Mutations in a minibinder directed at a bacterial MarR family protein

The starting design is a helical minibinder of 91 residues that rests against a bacterial MarR family protein, mainly through its first and third helices. All structures here are computed models, and the binding outcomes are predictions drawn from them rather than measurements.

Target: MREYRFDGNFLYYVRLLKRRYEDCLIAAAKRCNLTLPEADVLCFLRENPEFDTARDVAMYRDVSRAYVSKAVEALVARGYLEIRRDEGDRRFQHLSISERAAEPAEILHEAQHAFYRDVTENLADAEVAELLRLIGKCAKRLEQGRPHRVPAHTGGRKQGF

Starting design: GEEEEERAVRSRLDPLFITLKRSSDTEERLRAIREIAEIIRRYSRSSNERVRAAAYSAYARMYMQAYDDDDDDDEEIAAAIRDALDSLASQ

The predicted pose of the binder on its target:
């Protein structure tokens, strides 16, 4: 029987990928005079325009409200984000990337793409497709085993600051 | 070039995802799911790596909507998204 040591190598590789991605994004952010959190917010909103609230950003990037709130404030102050309040429900604020942020947003997008291309450079196209398929199967397995979700009235996992 | 083709695919996907997220018309949302799934199916095997990446990103975007708490009350839509994701993953 062969033994796999997932906790040592797997977690290291996950952290390495995350760190290298962040280093790449930090470098691009510096060229745009943005911090990493500000670049994160712009990248997320550009790639997911249907998820346009600060809550969405915090949830799907798995970051604190403080992380997102500070970045949004800075981006609004620079004219890179616009906030539209929901007239029917003032608790909801919708974010959109302004035209002034179009060039920074494109620079950040190209940096992300360059990172993905670099990390898969030694993989054949079939291997990249297989990697993504296998990750998807693991995610599907985790979702299938998940118990019924209990409605949360107090927010997500990182409630508070 | 490759970048232009990628942008064309994304410009087809973005309005569909906005419809899926925001439309109050169930039939309109179901049509968006079907169209997104067809785009993913077609372009996940593209020879253009940027286009393949856009298709894989679209799969992830559907997954995010399937498990979004804000849409829990629309079980018909959530089930349709999950069925589409299952179908795409099995190919």
């Amino acid at each position: 029987m062969r033994e796999y040591r997932f906790d040592g190598n797997f977690l290291y590789y996950v952290r390495l990928l995350k760190r290298r991605y962040e280093d790449c994004l930090i470098a691009a952010a510096k060229r745009c005079n943005l911090t990493l959190p500000e670049a994160d917010v712009l990248c997320f909103l550009r790639e997911n325009p249907e998820f346009d609230t600060a809550r969405d950003v915090a949830m799907y990037r798995d970051v604190s409200r403080a992380y997102v709130s500070k970045a949004v404030e800075a981006l609004v102050a620079r004219g890179y984000l616009e906030i539209r309040r929901d007239e029917g429900d003032r608790r909801f604020q919708h974010l959109s990337i302004s035209e002034r942020a179009a060039e920074p947003a494109e620079i950040l997008h190209e940096a992300q793409h360059a990172f993905y291309r670099d990390v898969t450079e030694n993989l054949a196209d079939a291997e990249v497709a297989e990697l993504l398929r296998l990750i998807g199967k693991c995610a599907k397995r985790l979702e299938q085993g998940r118990p019924h979700r209990v409605p949360a009235h107090t927010g997500g996992r990182k409630q508070g600051f | 070039g490759e970048e232009e083709e990628e942008r064309a695919v994304r410009s087809r996907l973005d309005p569909l995802f906005i419809t899926l997220k925001r439309s109050s018309d169930t039939e309109e949302r179901l049509r968006a799911i079907r169209e997104i799934a067809e785009i993913i199916r077609r372009y996940s095997r593209s020879s253009n790596e940027r286009v393949r990446a856009a298709a894989y990103s679209a799969y992830a975007r559907m997954y995010m909507q399937a498990y979004d708490d804000d849409d829990d009350d629309d079980e018909e839509i959530a089930a349709a998204i999950r069925d589409a994701l299952d179908s795409l993953a099995s190919q």

Binder helix 1 lies along the target loop from Pro49 to Asp52. Helix 3 meets the same loop and also reaches the target's later helices, while helix 4 adds a salt bridge to target Lys140. Each round mutates the current lead, the best binder so far, which is initially the starting design.

In round 1, with F17L and R61Y, predicted binding gets worse. In the lead, binder Phe17 rests on target Glu50, while binder Arg61 pairs with that glutamate and hydrogen-bonds to the backbone of target Glu47. Tyrosine cannot replace the positive charge, a plausible cost, but the variant has no reliable placement and the mutations are not separated.

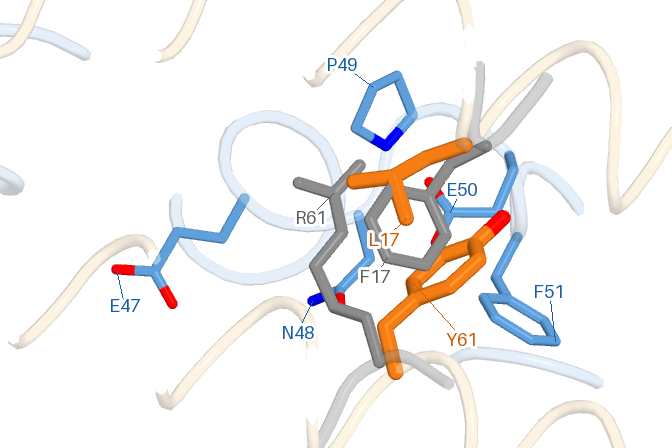
R61Y and F17L near target Glu47 and Glu50, with old side chains gray, new ones orange and target residues blue. The close-ups each come from a single predicted structure, whose polar contacts are dashed; a bond that most other predictions lack is treated as absent in the text.

Round 2, E6R with Y67F, leaves a weaker predicted binder. Binder Glu6 only grazes target His109, and binder Tyr67 lies against target Glu143. One mutation reverses a charge and the other removes a hydroxyl, but the resulting pose is too uncertain to show which matters.

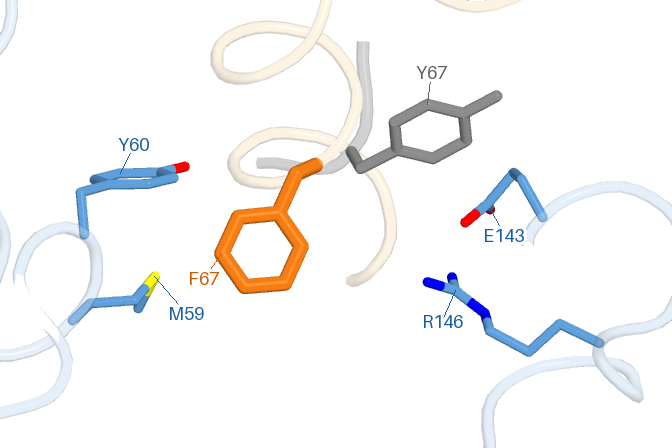
Y67F near target Tyr60, Glu143 and Arg146.

If tested, round 3's F17Y, R50T, Y63R and M64L should come out behind the current lead. Threonine gives up the salt bridge from binder Arg50 to target Glu110, and branched leucine may fit less well than methionine among target Phe44, Phe51 and Tyr60. Without a dependable pose, both explanations remain inferences.

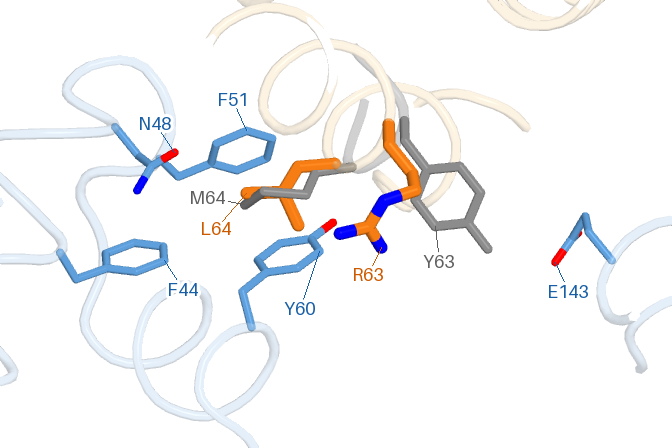
M64L and Y63R with target Phe44, Phe51, Tyr60 and Glu143.

Round 4 brings F17N, R22K, Y67H and D68A: computed binding deteriorates. The binder loses the aromatic ring beside target Glu50 and alters its partners for target Asp52 and Glu143. The new contacts are unresolved, so no single mutation can be blamed.

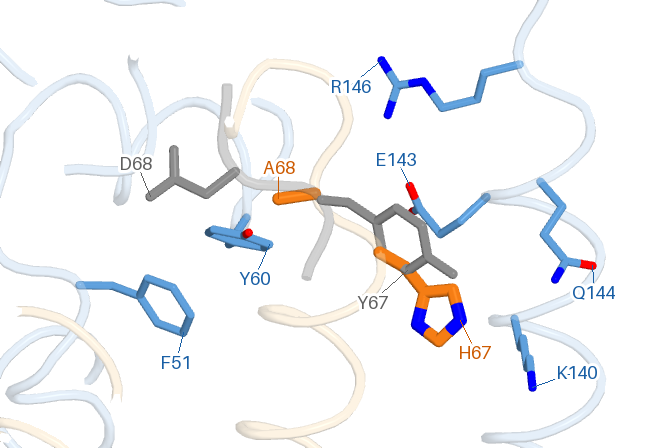
Y67H and D68A with target Phe51, Tyr60 and Glu143.

In round 5, D70E is predicted to weaken binding. Binder Asp70 has no persistent contact with the target, yet lengthening it by one methylene leaves the pose uncertain. The contacts do not explain this result.

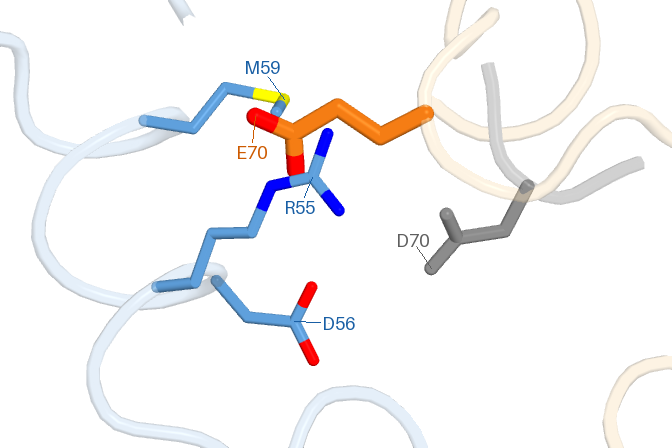
D70E near target Arg55, Asp56 and Met59.

With R52Q and M64N in round 6, modelled binding gets worse. No convincing pose emerges. Glutamine cannot keep the salt bridge from binder Arg52 to target Asp125, and small, polar asparagine probably suits the target's aromatic cluster less well than binder Met64 does.

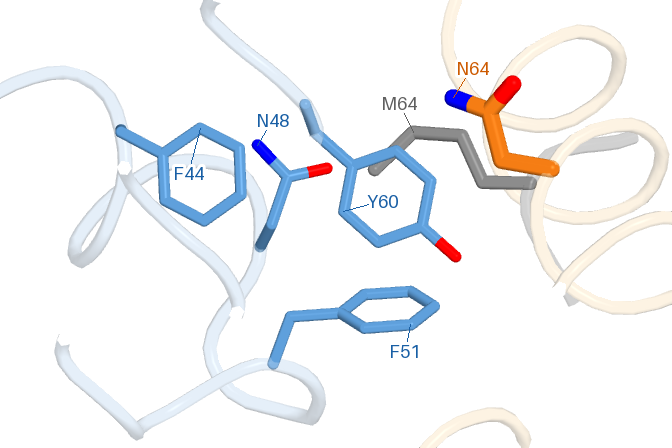
M64N beside target Phe44, Phe51 and Tyr60.

Round 7, R22M with D68N, leaves the binder weaker in prediction. Binder Asp68 only brushes target Phe51 and Tyr60, so losing the ion pair between binder Arg22 and target Asp52 seems the likelier cause, though the variant cannot be placed reliably.

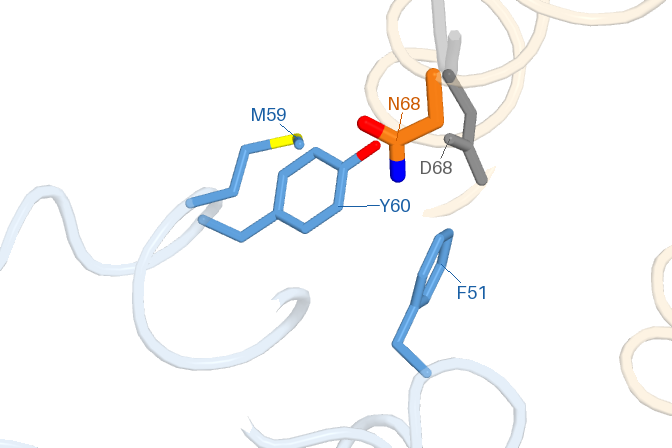
D68N near target Phe51, Met59 and Tyr60.

Round 8's I18V and Y67F are expected to fall behind the current lead. They trim side chains that touch target Glu50 and Glu143, respectively. Reduced packing could account for the loss, but the new arrangement is unclear.

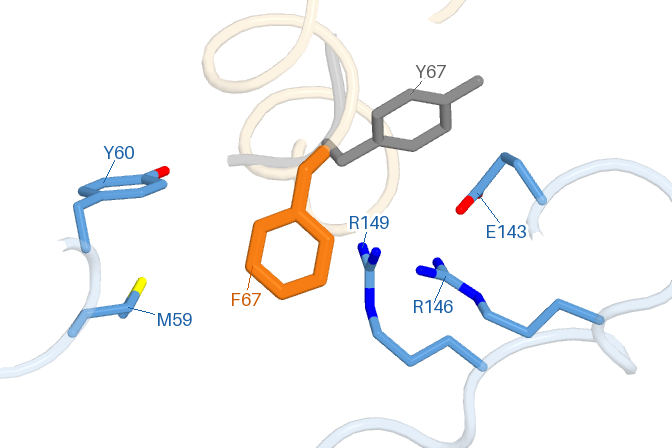
Y67F with target Tyr60, Glu143 and Arg149.

Round 9 brings R50Y and A89L: predicted binding improves. Binder Tyr50 replaces the salt bridge to target Glu110 with a hydrogen bond, stays against target His113 and removes a positive charge from beside target Arg117. On helix 4, binder Leu89 reaches target Arg133, where alanine had no lasting contact. Relieved repulsion and added packing may each contribute, and both mutations are carried forward.

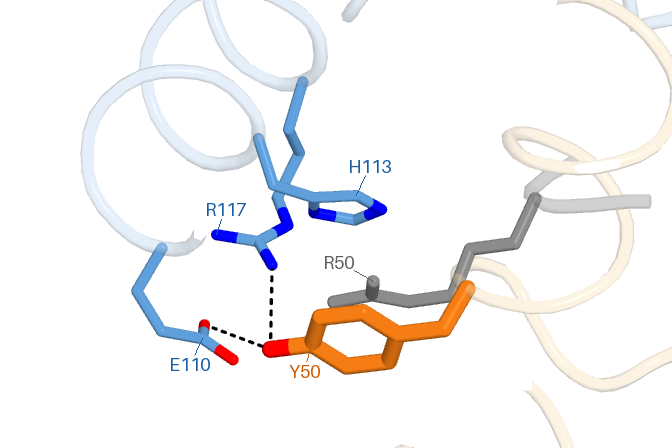
R50Y among target Glu110, His113 and Arg117.

With Y67D and D72E in round 10, computed binding gets worse. Binder Asp67 still touches target Glu143, but now sets one acid against another, the probable penalty. Binder position 72 has no steady partner in either the current lead or the variant.

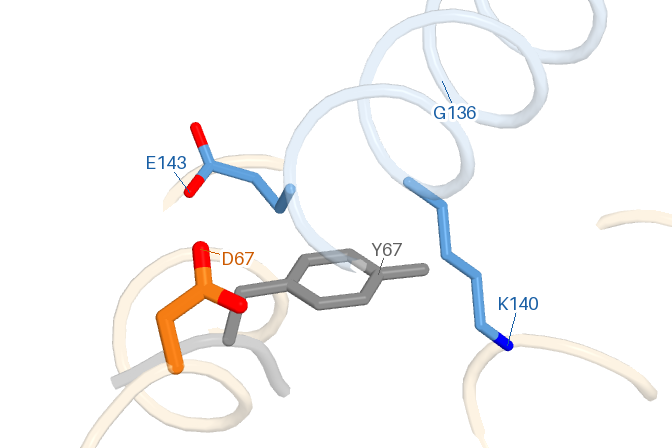
Y67D near target Lys140 and Glu143.

Round 11, Y56R with L89A, leaves a much weaker predicted binder, with no trustworthy pose. Binder Tyr56 covers target Ala129 and Leu132, a nonpolar patch unlikely to welcome a charge. Returning binder position 89 to alanine also removes the side chain that reached target Arg133, so either mutation could be responsible.

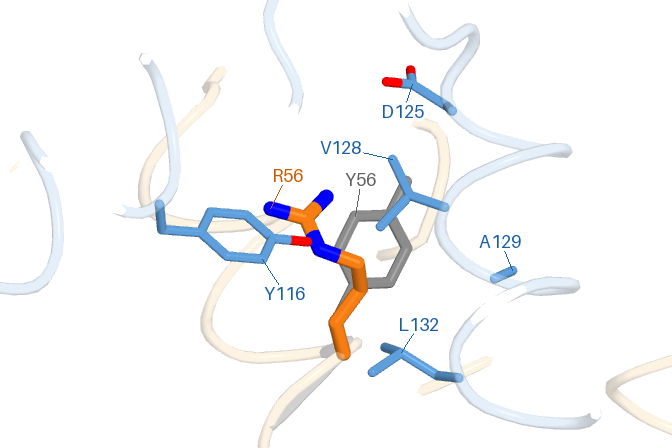
Y56R near target Asp125, Ala129 and Leu132.

Round 12's R61E is expected to come out far behind the current lead. An acid replaces the binder arginine that engages target Glu50 and the Glu47 backbone, and the pose becomes uncertain. Glutamate cannot donate that hydrogen bond and would presumably repel target Glu50. As this mutation stands alone, the loss traces to binder position 61.

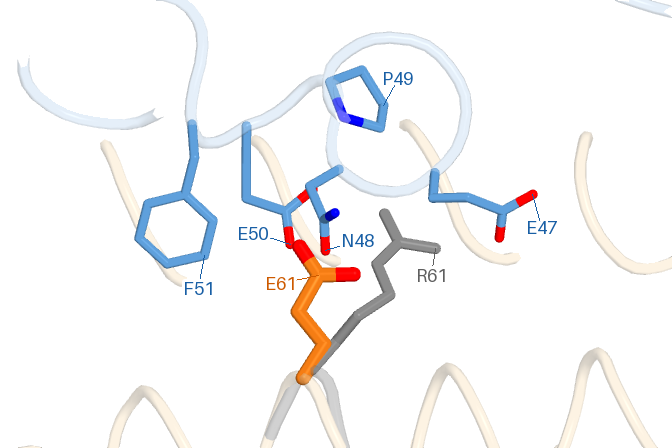
R61E beside target Glu47 and Glu50.

Round 13 brings Y67M: predicted binding holds about steady, and the lead is unchanged. Binder Met67 lies against target Glu143 as tyrosine did, while binder Tyr50 gains packing with target Glu110. An aromatic ring appears dispensable for the contact at position 67.

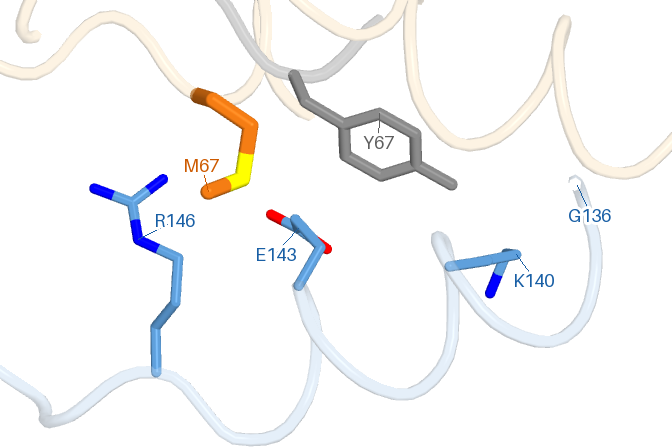
Y67M near target Lys140, Glu143 and Arg146.

In round 14, E49R is predicted to weaken binding. Binder Glu49 touches target His113 and forms a salt bridge with target Arg117. The new arginine instead presses against Arg117, and that repulsion probably outweighs contacts gained farther along helix 3.

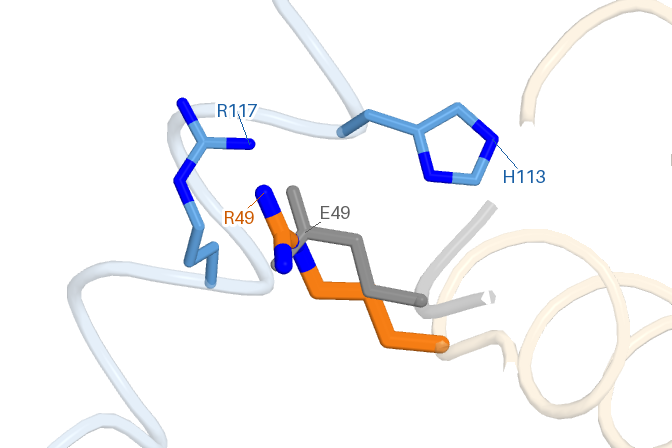
E49R beside target His113 and Arg117.

With I18G and Y67F in round 15, modelled binding gets far worse. Glycine removes the binder side chain resting on target Glu50 and may loosen helix 1. The pose is unresolved, and because Y67F is never tried alone, its share is unknown.

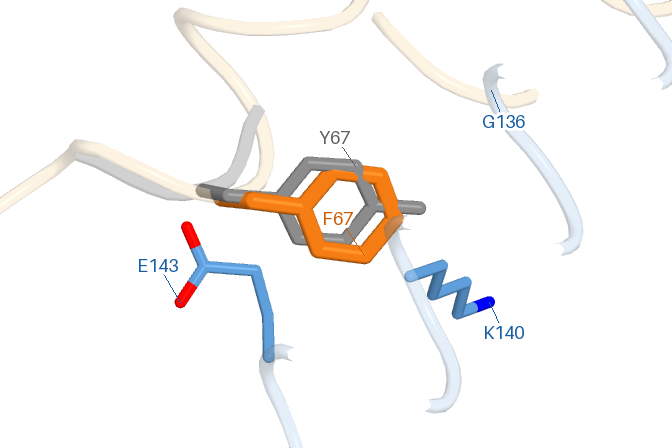
Y67F near target Gly136, Lys140 and Glu143.

Round 16, E49S, leaves a stronger predicted binder and joins the lead. Binder Ser49 gives up the salt bridge to target Arg117 but hydrogen-bonds to target His113. Since serine outperforms glutamate, which outperforms arginine, the site seems to prefer a small polar group even over a complementary charge.

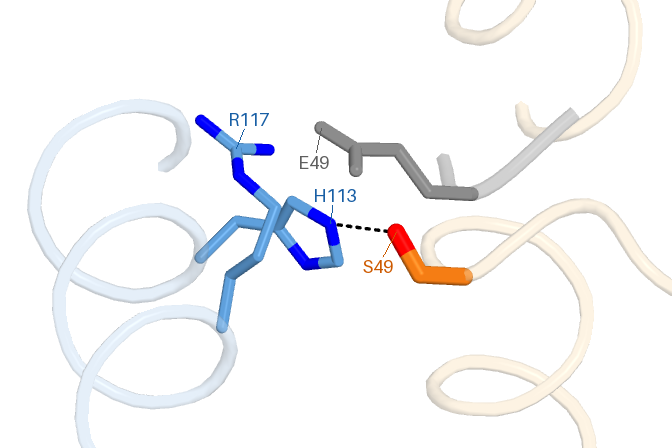
E49S beside target His113 and Arg117.

Round 17's Y67H and D69A are expected to come out far ahead of the current lead, and both are kept. Where tyrosine met target Glu143, binder His67 nestles against target Met59, Tyr60 and Arg146 and hydrogen-bonds to Tyr60. The salt bridge to target Arg149 passes from binder position 69 to Asp71. Binder Asp68 also settles against target Phe51, while binder Asp70 loses its pairing with target Arg55. This local rearrangement may explain the gain, but histidine cannot take sole credit, as it is not isolated and also appeared in the weaker variant of round 4.

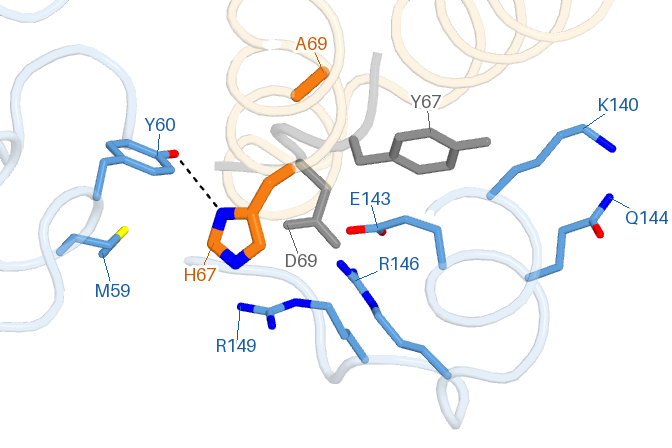
Y67H and D69A with target Met59, Tyr60, Arg146 and Arg149.

Round 18 brings E3R, S57N, Y63M and D70E: predicted binding improves, and all are retained. Binder Arg3 turns a like-charge encounter with target Glu110 into salt bridges with Glu106 and Glu110, a plausible benefit despite nearby target Arg46. Binder Met63 loses tyrosine's hydrogen bond to the target Gly136 backbone but stays against Ala139, Lys140 and Glu143, and binder Leu85 now touches that lysine. Binder Glu70 keeps aspartate's salt bridge to target Arg146 while approaching the negative Glu143, and binder Asn57 has no regular partner. D70E alone was unfavorable in the starting design, so it may simply be tolerated here.

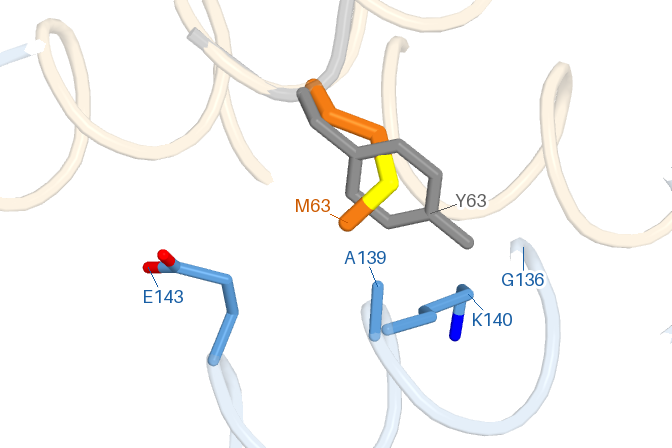
Y63M beside target Gly136, Ala139, Lys140 and Glu143.

The best design overall carries E3R, E49S, R50Y, S57N, Y63M, Y67H, D69A, D70E and A89L. It is predicted to bind far better than the starting design, and its interface is modelled with confidence.

Final design: GEREEERAVRSRLDPLFITLKRSSDTEERLRAIREIAEIIRRYSRSSNSYVRAAAYNAYARMMMQAHDAEDDDDEEIAAAIRDALDSLLSQ

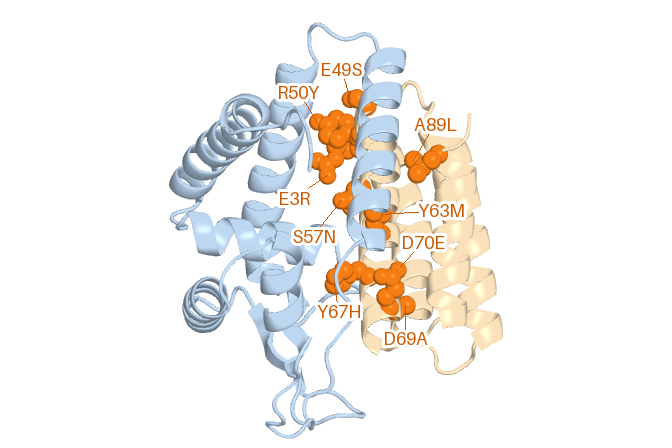
The final complex, with the target pale blue, the binder pale orange and side chains that differ from the start as orange spheres.

The predictions favor a binder that meets the target's acids with arginine: Arg61 at target Glu50 most clearly, with less direct support for Arg22 at Asp52, Arg52 at Asp125 and Arg3 at Glu106 and Glu110. They also favor substantial packing side chains, with binder Phe17 and Ile18 on target Glu50, Met64 on target Phe51 and Tyr60, and Tyr56, Met63 and Leu89 along the target helix spanning Ala129 to Glu143. Hydrogen-bonding groups suit the ends of helix 3, namely binder Ser49 and Tyr50 near target His113, and binder His67, accompanied by Ala69, between target Tyr60 and Arg146. Many of these preferences rest on combined mutations. The models argue against an acid at binder position 61 or arginine at 49 and, more tentatively, against an acid at 67, arginine at 56 or a smaller side chain at 18.